Side-chain replacements in a nanobody against a Rhodobacterales ABM domain-containing protein

A binder to this ABM domain-containing protein from Rhodobacterales must cover nonpolar side chains that lie among charged ones, on a surface assembled from helices, strands and loops. Burying the nonpolar groups is favorable, but stripping water from their charged neighbors is costly unless the binder supplies new partners. Structures and binding effects alike are computed here, not measured.

The target sequence is: MSVLERVRFKTIPGTNEAAFLKAAEATSIWAKQQPGFMYRTLVKDGDHWEDLVYWNNEANAKAAGEAFVRAPENAELGAMIAPDTVVMSHLPQMHEAYAKGY

The starting nanobody is: EVQLQESGGGLVQAGGSLRLSCAASGRTSSIYLIGWFRQAPGKEREFVAEIFWSSGSTYYADSVKGRFTISRDNAKNTVYLQMNSLKPEDTAVYYCAADLNHYVGAAYWGQGTQVTVSS

Predicted complex (target, then binder):
């Protein structure tokens, strides 16, 4: 069953948003190479960010999480995140729909 | 809001063994992984070993593979580093560190414990 990896956090105060988004792009390039990657969107909610990543199953989502830690190209993003603000969950995807042409 | 306490450091002769402990307290249900790092005088801190809390997967620096073993006791919220066949090059302050998620690197650090390996 496909899962949503939902990560909600704040950046460290004073973080440059363009630099943060560039670091996030590097992690997307990496994530596209991981088994089971489906889709990612990074959205903003006031002073919080939500990183929403869809994986084809929970086992692949969790394996990608462990691989993320060990890949040096992901370190820059982590350095911009306020550590005590992170909330992460893996939620079963119960329904999906796409616009025509997707 | 995780506190880490190292113990078990000391003086040992080359070829000997030591077991380091890293006791976690506070919001320990949030721990994603615990790692060991070391820093010798005048050198940069280097990765030694890590263990993922849920999966139990372990990883080691090449310099310690086959000699060091990381393990956990989740009931005691404690991680151990068994160090065998110690060499003078292993002399360093050893730190444990905790990650609470895969996004952010080591968020919490222990105070360090000295390991000295004599010839």
């Amino acid at each position: 069953m496909s899962v949503l990896e939902r990560v909600r956090f704040k950046t460290i105060p004073g973080t440059n948003e363009a630099a943060f988004l560039k670091a996030a792009e590097a992690t997307s390039i990496w994530a596209k190479q991981q088994p089971g990657f489906m889709y990612r969107t990074l959205v903003k909610d006031g002073d919080h960010w939500e990183d929403l990543v869809y994986w084809n199953n929970e086992a692949n989502a969790k394996a990608a999480g462990e691989a993320f830690v060990r890949a040096p190209e992901n370190a820059e993003l982590g350095a911009m995140i306020a550590p005590d603000t992170v909330v992460m969950s893996h939620l079963p995807q119960m329904h999906e729909a796409y616009a025509k042409g997707y | 809001e995780v506190q880490l306490q190292e113990s078990g450091g000391g003086l040992v002769q080359a070829g000997g063994s030591l077991r380091l402990s890293c006791a976690a307290s506070g919001r320990t249900s949030s721990i994603y992984l615990i790692g060991w790092f070391r820093q010798a005088p005048g050198k940069e801190r280097e990765f030694v070993a890590e263990i993922f809390w849920s999966s139990g997967s372990t990883y080691y620096a090449d310099s310690v593979k086959g000699r060091f073993t990381i393990s956990r006791d989740n009931a005691k919220n404690t991680v151990y580093l068994q160090m065998n066949s110690l060499k003078p090059e292993d002399t360093a302050v050893y730190y444990c560190a905790a990650d609470l998620n895969h996004y952010v690197g080591a968020a919490y650090w222990g105070q360090g414990t000295q390991v000295t390996v004599s010839s």

Residues are numbered sequentially along each chain, not by an antibody convention. Each variant makes one replacement in the parent sequence, the best nanobody so far, and is compared with it.

1. Y59F removes the hydroxyl from Tyr59, a CDR2 residue lying against target Arg70. The variant's predicted binding is on par with that of the parent sequence, which is kept. Phenylalanine makes the same contact, so the hydroxyl appears dispensable.

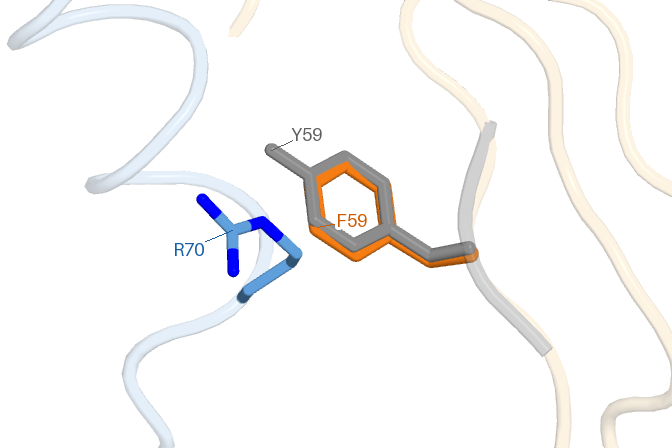
Y59F beside target Arg70, with the old side chain in gray, the new one in orange and the target in blue. The close-ups each come from a single predicted structure, whose polar contacts are dashed; the text counts only contacts that most of the models share.

2. D99S replaces a CDR3 aspartate that only grazes target Val69. Upon this replacement, the complex is predicted to form more readily, and Ser99 enters the parent sequence. The serine has no steady contact with the target, so contacts do not explain the gain. Removing a negative charge near a site bearing several carboxylates may help.

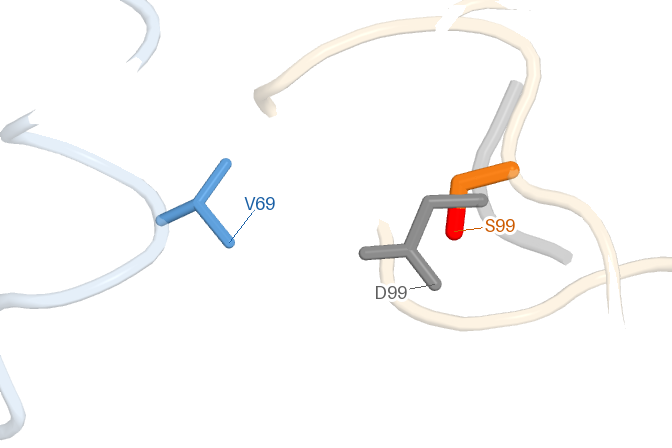
D99S with target Val69.

3. Y59N exchanges the ring resting against target Arg70 for a short amide. With Y59N, predicted binding holds steady, and the parent sequence stays. Asn59 hardly reaches the arginine, but the binder's framework residue Phe47 now meets it and may compensate.

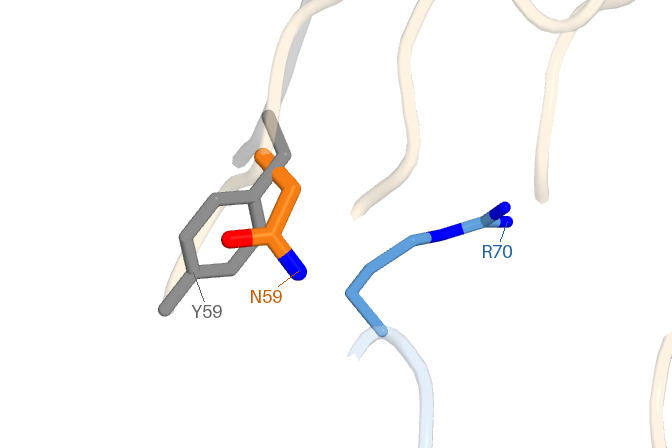
Y59N with target Arg70.

4. Y32V replaces a CDR1 tyrosine that hydrogen-bonds to the backbone of target Glu66. This variant is predicted to bind more weakly than the parent sequence and is set aside. Val32 only brushes target Glu66 and Met88. Binder Leu33 loses target Val69, and binder Ser57 loses its hydrogen bond to Glu66. CDR2 gains backbone hydrogen bonds to Glu66 through Ser54 and Ser55, and a contact with target Arg70 through Phe52, but these apparently cannot make up for the missing ring.

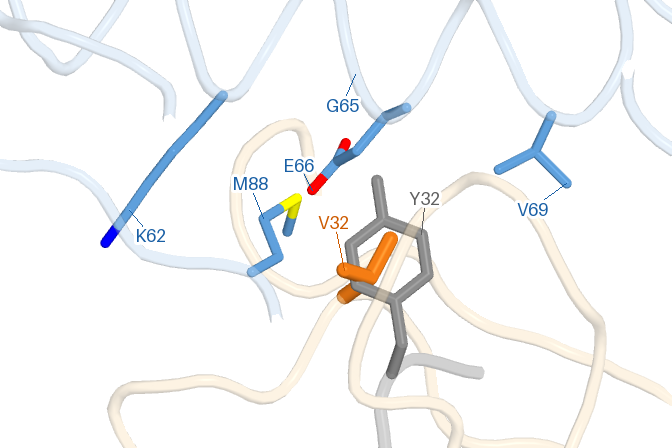
Y32V with target Lys62, Gly65, Glu66, Val69 and Met88.

5. N101S shortens a CDR3 residue in contact with target Val86 and Met88. The modelled complex forms more readily, and Ser101 is carried forward. Serine keeps only the Met88 contact, but binder Val104 takes up Val86, and binder Leu100 and Ala107 reach target Asp84, while Leu33 loses target Val69. The smaller side chain probably lets CDR3 settle more closely against the target.

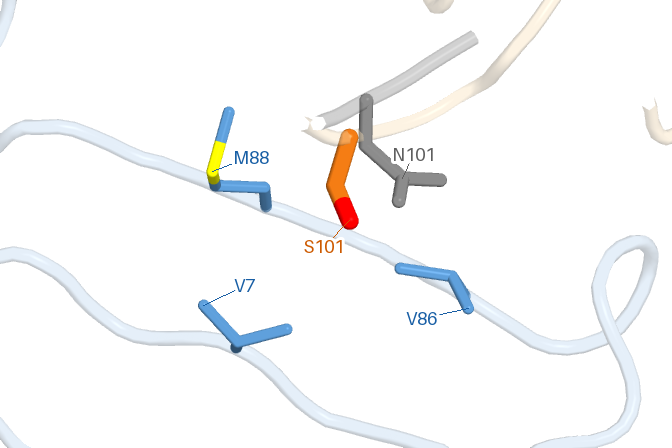
N101S with target Val7, Val86 and Met88.

6. A107L enlarges a CDR3 alanine that sits against Pro83 and Asp84 in a target loop. With leucine here, predicted binding weakens, so alanine stays. Leu107 touches the same residues, and binder Tyr32 gains a hydrogen bond to the backbone of target Gly65. However, binder Leu100 and Ser101 lose target Asp84 and Met88, respectively, suggesting that the added bulk displaces CDR3.

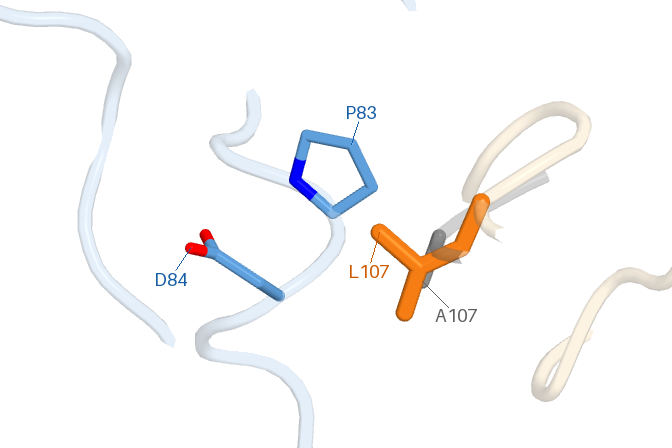
A107L with target Pro83 and Asp84.

7. Y59N is now made in the parent sequence containing Ser99 and Ser101, where Tyr59 still lies against target Arg70. Its computed binding matches that of the parent, which is retained. This time the asparagine keeps the Arg70 contact, and binder Leu33 regains target Val69. An aromatic ring seems unnecessary at position 59.

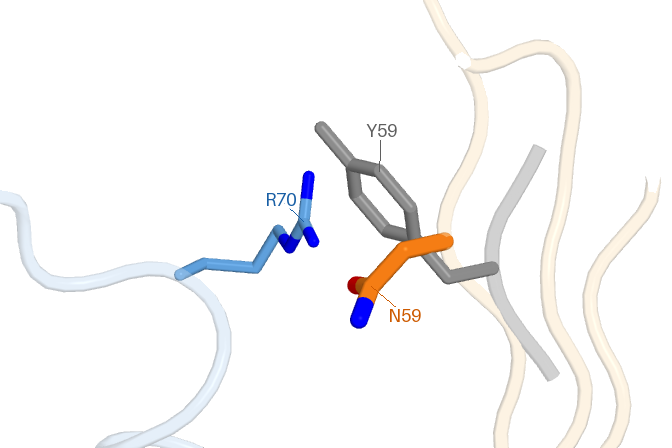
Y59N with target Arg70.

8. Y103F removes the hydroxyl from a CDR3 tyrosine that contacts target Val7, Phe9, Asp51, Leu77 and Ile81 and hydrogen-bonds to Asp51. The complex is predicted to form less readily, and tyrosine is kept. Phe103 gains target Phe68 but loses Phe9, Leu77 and the hydrogen bond. Binder His102 also loses target Met88, although Leu33 gains Val69. The hydroxyl probably both positions the ring and satisfies a carboxylate in otherwise nonpolar surroundings.

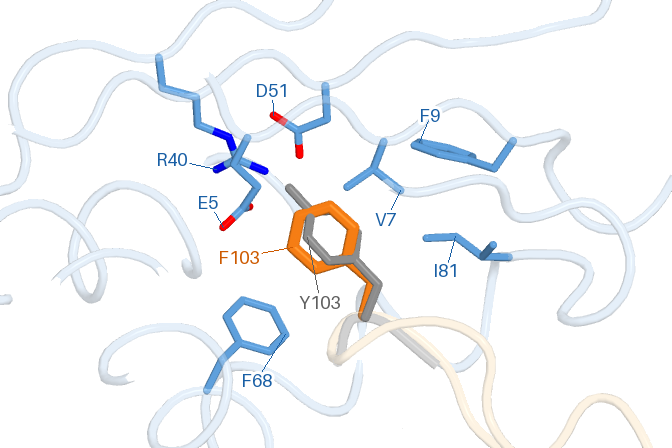
Y103F with target Glu5, Val7, Phe9, Arg40, Asp51, Phe68 and Ile81.

9. G105P substitutes proline for a CDR3 glycine in marginal contact with target Pro83. Predicted binding improves, and Pro105 joins the parent sequence. The proline ring rests against target Val69. Binder Tyr108 takes over target Asp84 from Leu100 and Ala107, while Val104 releases target Val86. Proline adds nonpolar surface and restricts the backbone, so it may also reduce the cost of ordering the loop.

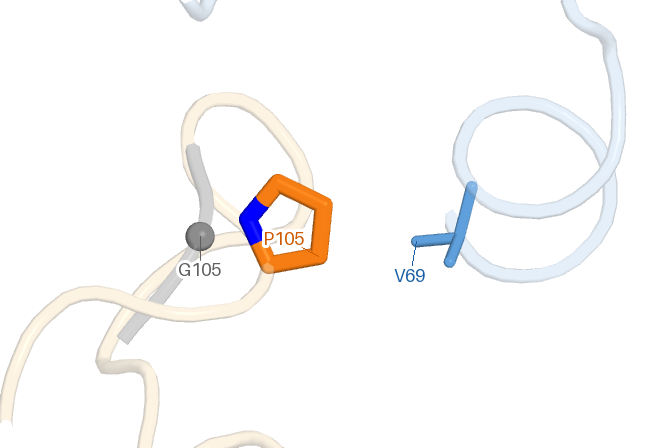
G105P with target Val69.

10. A107G deletes the methyl group with which Ala107 meets target Pro83. The variant is expected to bind more weakly than the parent sequence and is dropped. Glycine scarcely touches Pro83 and may loosen the loop. Together with A107L, this suggests a space suited to about one methyl group.

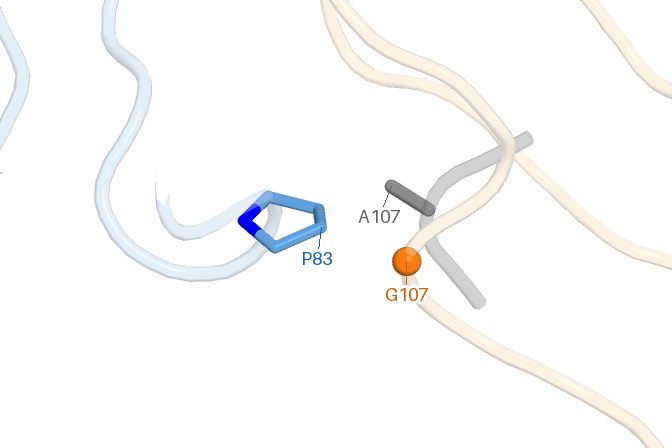
A107G with target Pro83.

11. V104S puts a small polar side chain in CDR3 where valine contacts target Ile81 and Pro83. Upon this replacement, the modelled complex forms less readily, so valine remains. Serine touches both residues, but binder Pro105 loses target Val69, and the contact with target Asp84 passes from Tyr108 to Ala107. A hydroxyl is probably a poor partner for this hydrophobic patch.

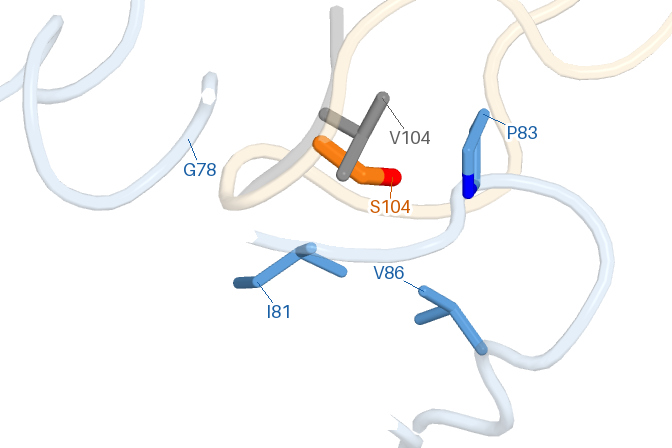
V104S with target Gly78, Ile81, Pro83 and Val86.

12. Y59V places a short, branched side chain where tyrosine lies along target Arg70. Predicted binding holds steady, and the parent sequence is unchanged. Val59 makes only glancing contact with the arginine. Elsewhere, binder Leu33 meets target Val69, Tyr103 meets target Phe68, and His102 hydrogen-bonds to target Glu5. The tolerance of such different side chains suggests that position 59 contributes little.

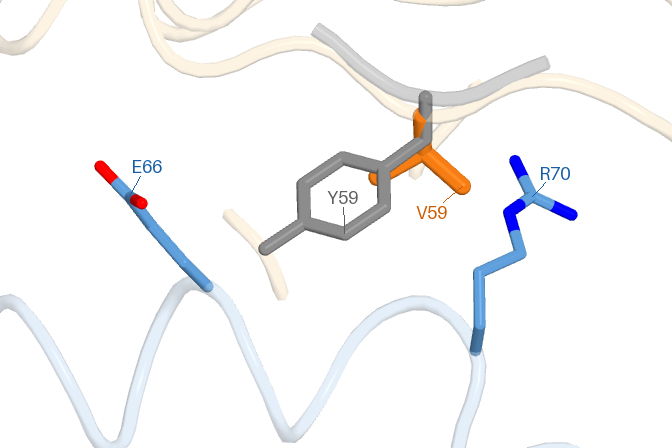
Y59V with target Glu66 and Arg70.

13. Y32F removes the hydroxyl from Tyr32, which now contacts target Met88 as well as hydrogen-bonding to the backbone of target Glu66. Computed binding is comparable to that of the parent sequence, which keeps tyrosine. Phe32 lies against target Gly65, Glu66 and Met88 without the hydrogen bond. Binder Ser57 also loses its bond to Glu66, while Leu33 gains target Val69. Comparison with Y32V suggests that the ring matters more than the hydroxyl.

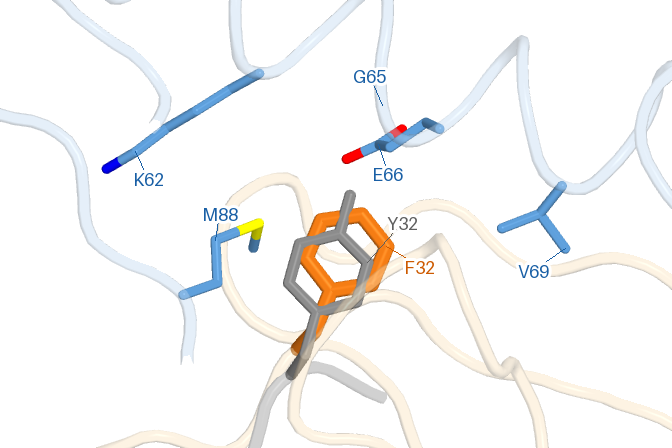
Y32F with target Lys62, Gly65, Glu66, Val69 and Met88.

14. H102Y enlarges a CDR3 histidine that lies against target Gly65, Phe68 and Met88. The complex is predicted to form far less readily, and histidine is retained. Tyr102 keeps these contacts and adds a hydrogen bond to target Glu5, while binder Ser101 loses Met88 and Leu33 gains target Val69. These changes do not explain so large a loss, though the longer side chain may fit the space poorly.

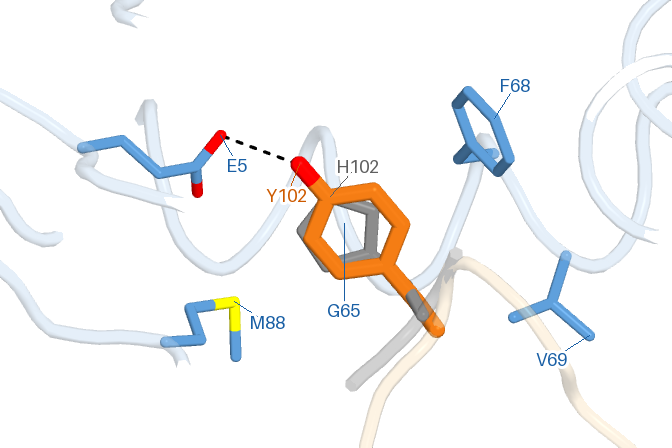
H102Y with target Glu5, Gly65, Phe68, Val69 and Met88.

15. L100N makes a polar residue of a CDR3 leucine that only skims target Val86 and Met88. With L100N, predicted binding holds steady, and the replacement is not adopted. Asn100 hydrogen-bonds to the backbone of Val86, a gain perhaps cancelled by the cost of removing water from both partners.

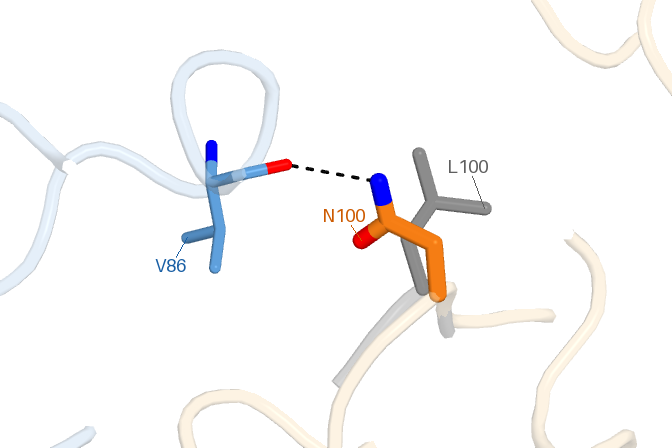
L100N with target Val86.

16. L33I shifts the branch point of a CDR1 side chain in slight contact with target Val69. The variant's predicted binding is level with that of the parent sequence, so leucine stays. Isoleucine is equally marginal, and binder Tyr32 loses its hydrogen bond to the backbone of target Glu66. As with Y32F, that bond seems expendable.

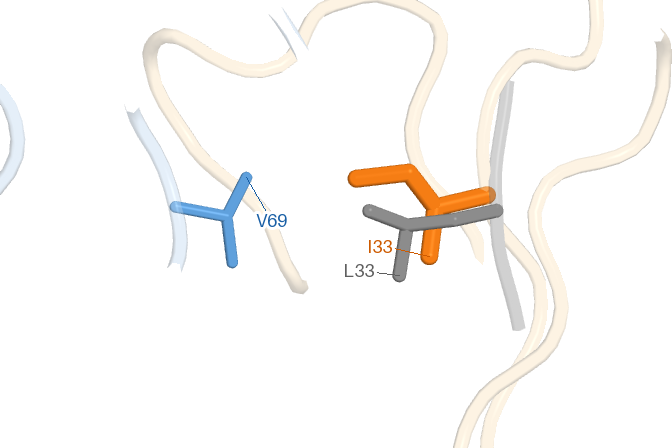
L33I with target Val69.

17. H102N substitutes a smaller polar group for the imidazole that contacts target Gly65, Phe68 and Met88. The modelled complex forms less readily, and the parent sequence stands. Asn102 touches Gly65 and Phe68 and hydrogen-bonds to the Gly65 backbone, and binder Tyr103 also reaches Phe68, but the Met88 contact of position 102 is lost. The amide probably preserves some of histidine's polar character without filling its space.

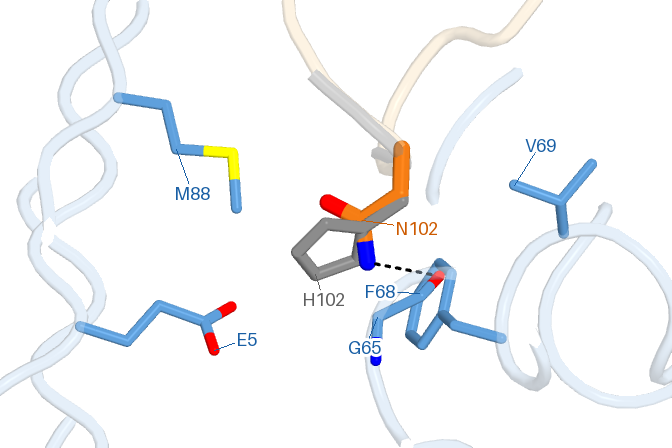
H102N with target Glu5, Gly65, Phe68, Val69 and Met88.

18. S57F introduces an aromatic ring in CDR2 where serine hydrogen-bonds to target Glu66. Predicted binding weakens, and serine is kept. Phe57 hardly contacts the glutamate. Y32F loses the same bond without penalty, so the cost may come partly from placing a bulky nonpolar group beside a carboxylate.

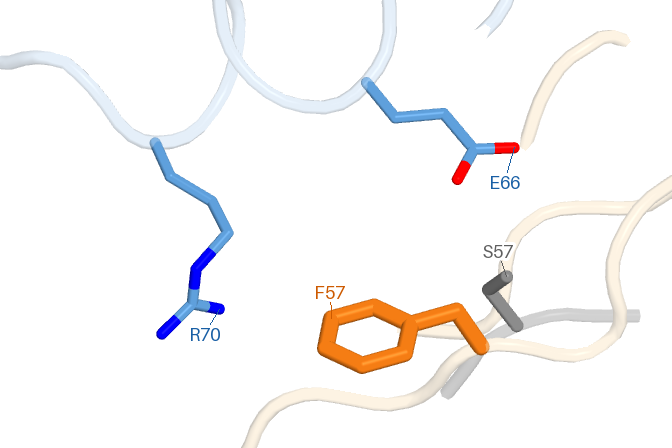
S57F with target Glu66 and Arg70.

19. H102L puts an aliphatic side chain where histidine meets target Gly65, Phe68 and Met88. This variant is predicted to bind far more weakly than the parent sequence and is discarded. Leu102 retains Gly65 and Phe68 but loses Met88. Binder Tyr103 trades target Leu77 for Phe68, and Leu33 gains target Val69. Tyrosine, asparagine and leucine each seem to lack part of what histidine offers: a compact, flat, polar ring.

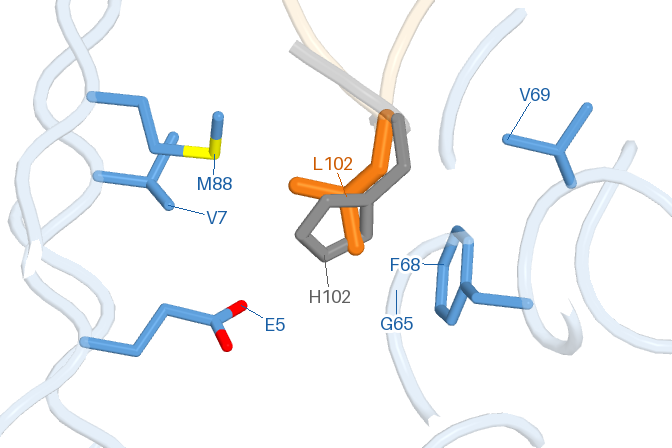
H102L with target Glu5, Val7, Gly65, Phe68, Val69 and Met88.

The best design is D99S/N101S/G105P. It is predicted to bind far better than the starting nanobody, and its interface is modelled with confidence.

Its sequence is: EVQLQESGGGLVQAGGSLRLSCAASGRTSSIYLIGWFRQAPGKEREFVAEIFWSSGSTYYADSVKGRFTISRDNAKNTVYLQMNSLKPEDTAVYYCAASLSHYVPAAYWGQGTQVTVSS

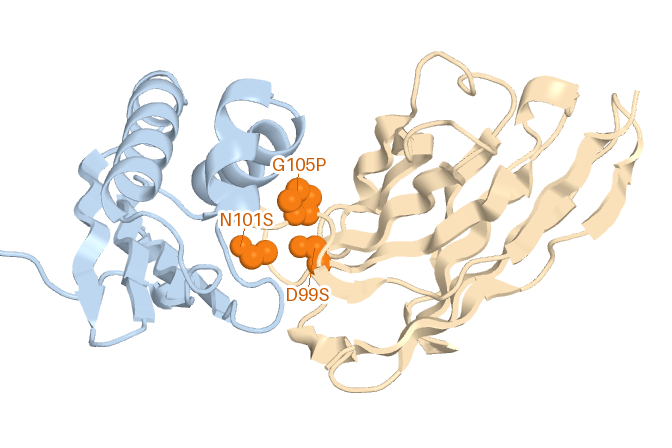
The final complex, with the target in pale blue, the nanobody in pale orange and the side chains changed by D99S/N101S/G105P as orange spheres.

For this target, the predictions favor an interface centered on CDR3. Binder position 102 calls for histidine against target Gly65, Phe68 and Met88, and position 103 for tyrosine, with its ring among target Val7, Phe9, Leu77 and Ile81 and its hydroxyl bonded to Asp51. Nonpolar side chains complete the contact: Val104 against target Ile81 and Pro83, Pro105 against target Val69, and the small Ala107 against Pro83. Serine is preferred to aspartate at 99 and to asparagine at 101.

Outside CDR3, the models favor an aromatic ring at binder position 32 and a small polar residue at 57, near target Glu66. The salt bridge from binder Glu50 to target Arg70 and the contacts of Phe52 and Ser55 with target Glu66 persist in the final design, though their importance is untested. Positions 33, 59 and 100 tolerate the replacements tried. The predictions argue against replacing His102, removing the Tyr103 hydroxyl, making position 104 polar, shrinking position 32, or adding bulk at 57 or 107, and they show that an extra hydrogen bond alone need not improve a design.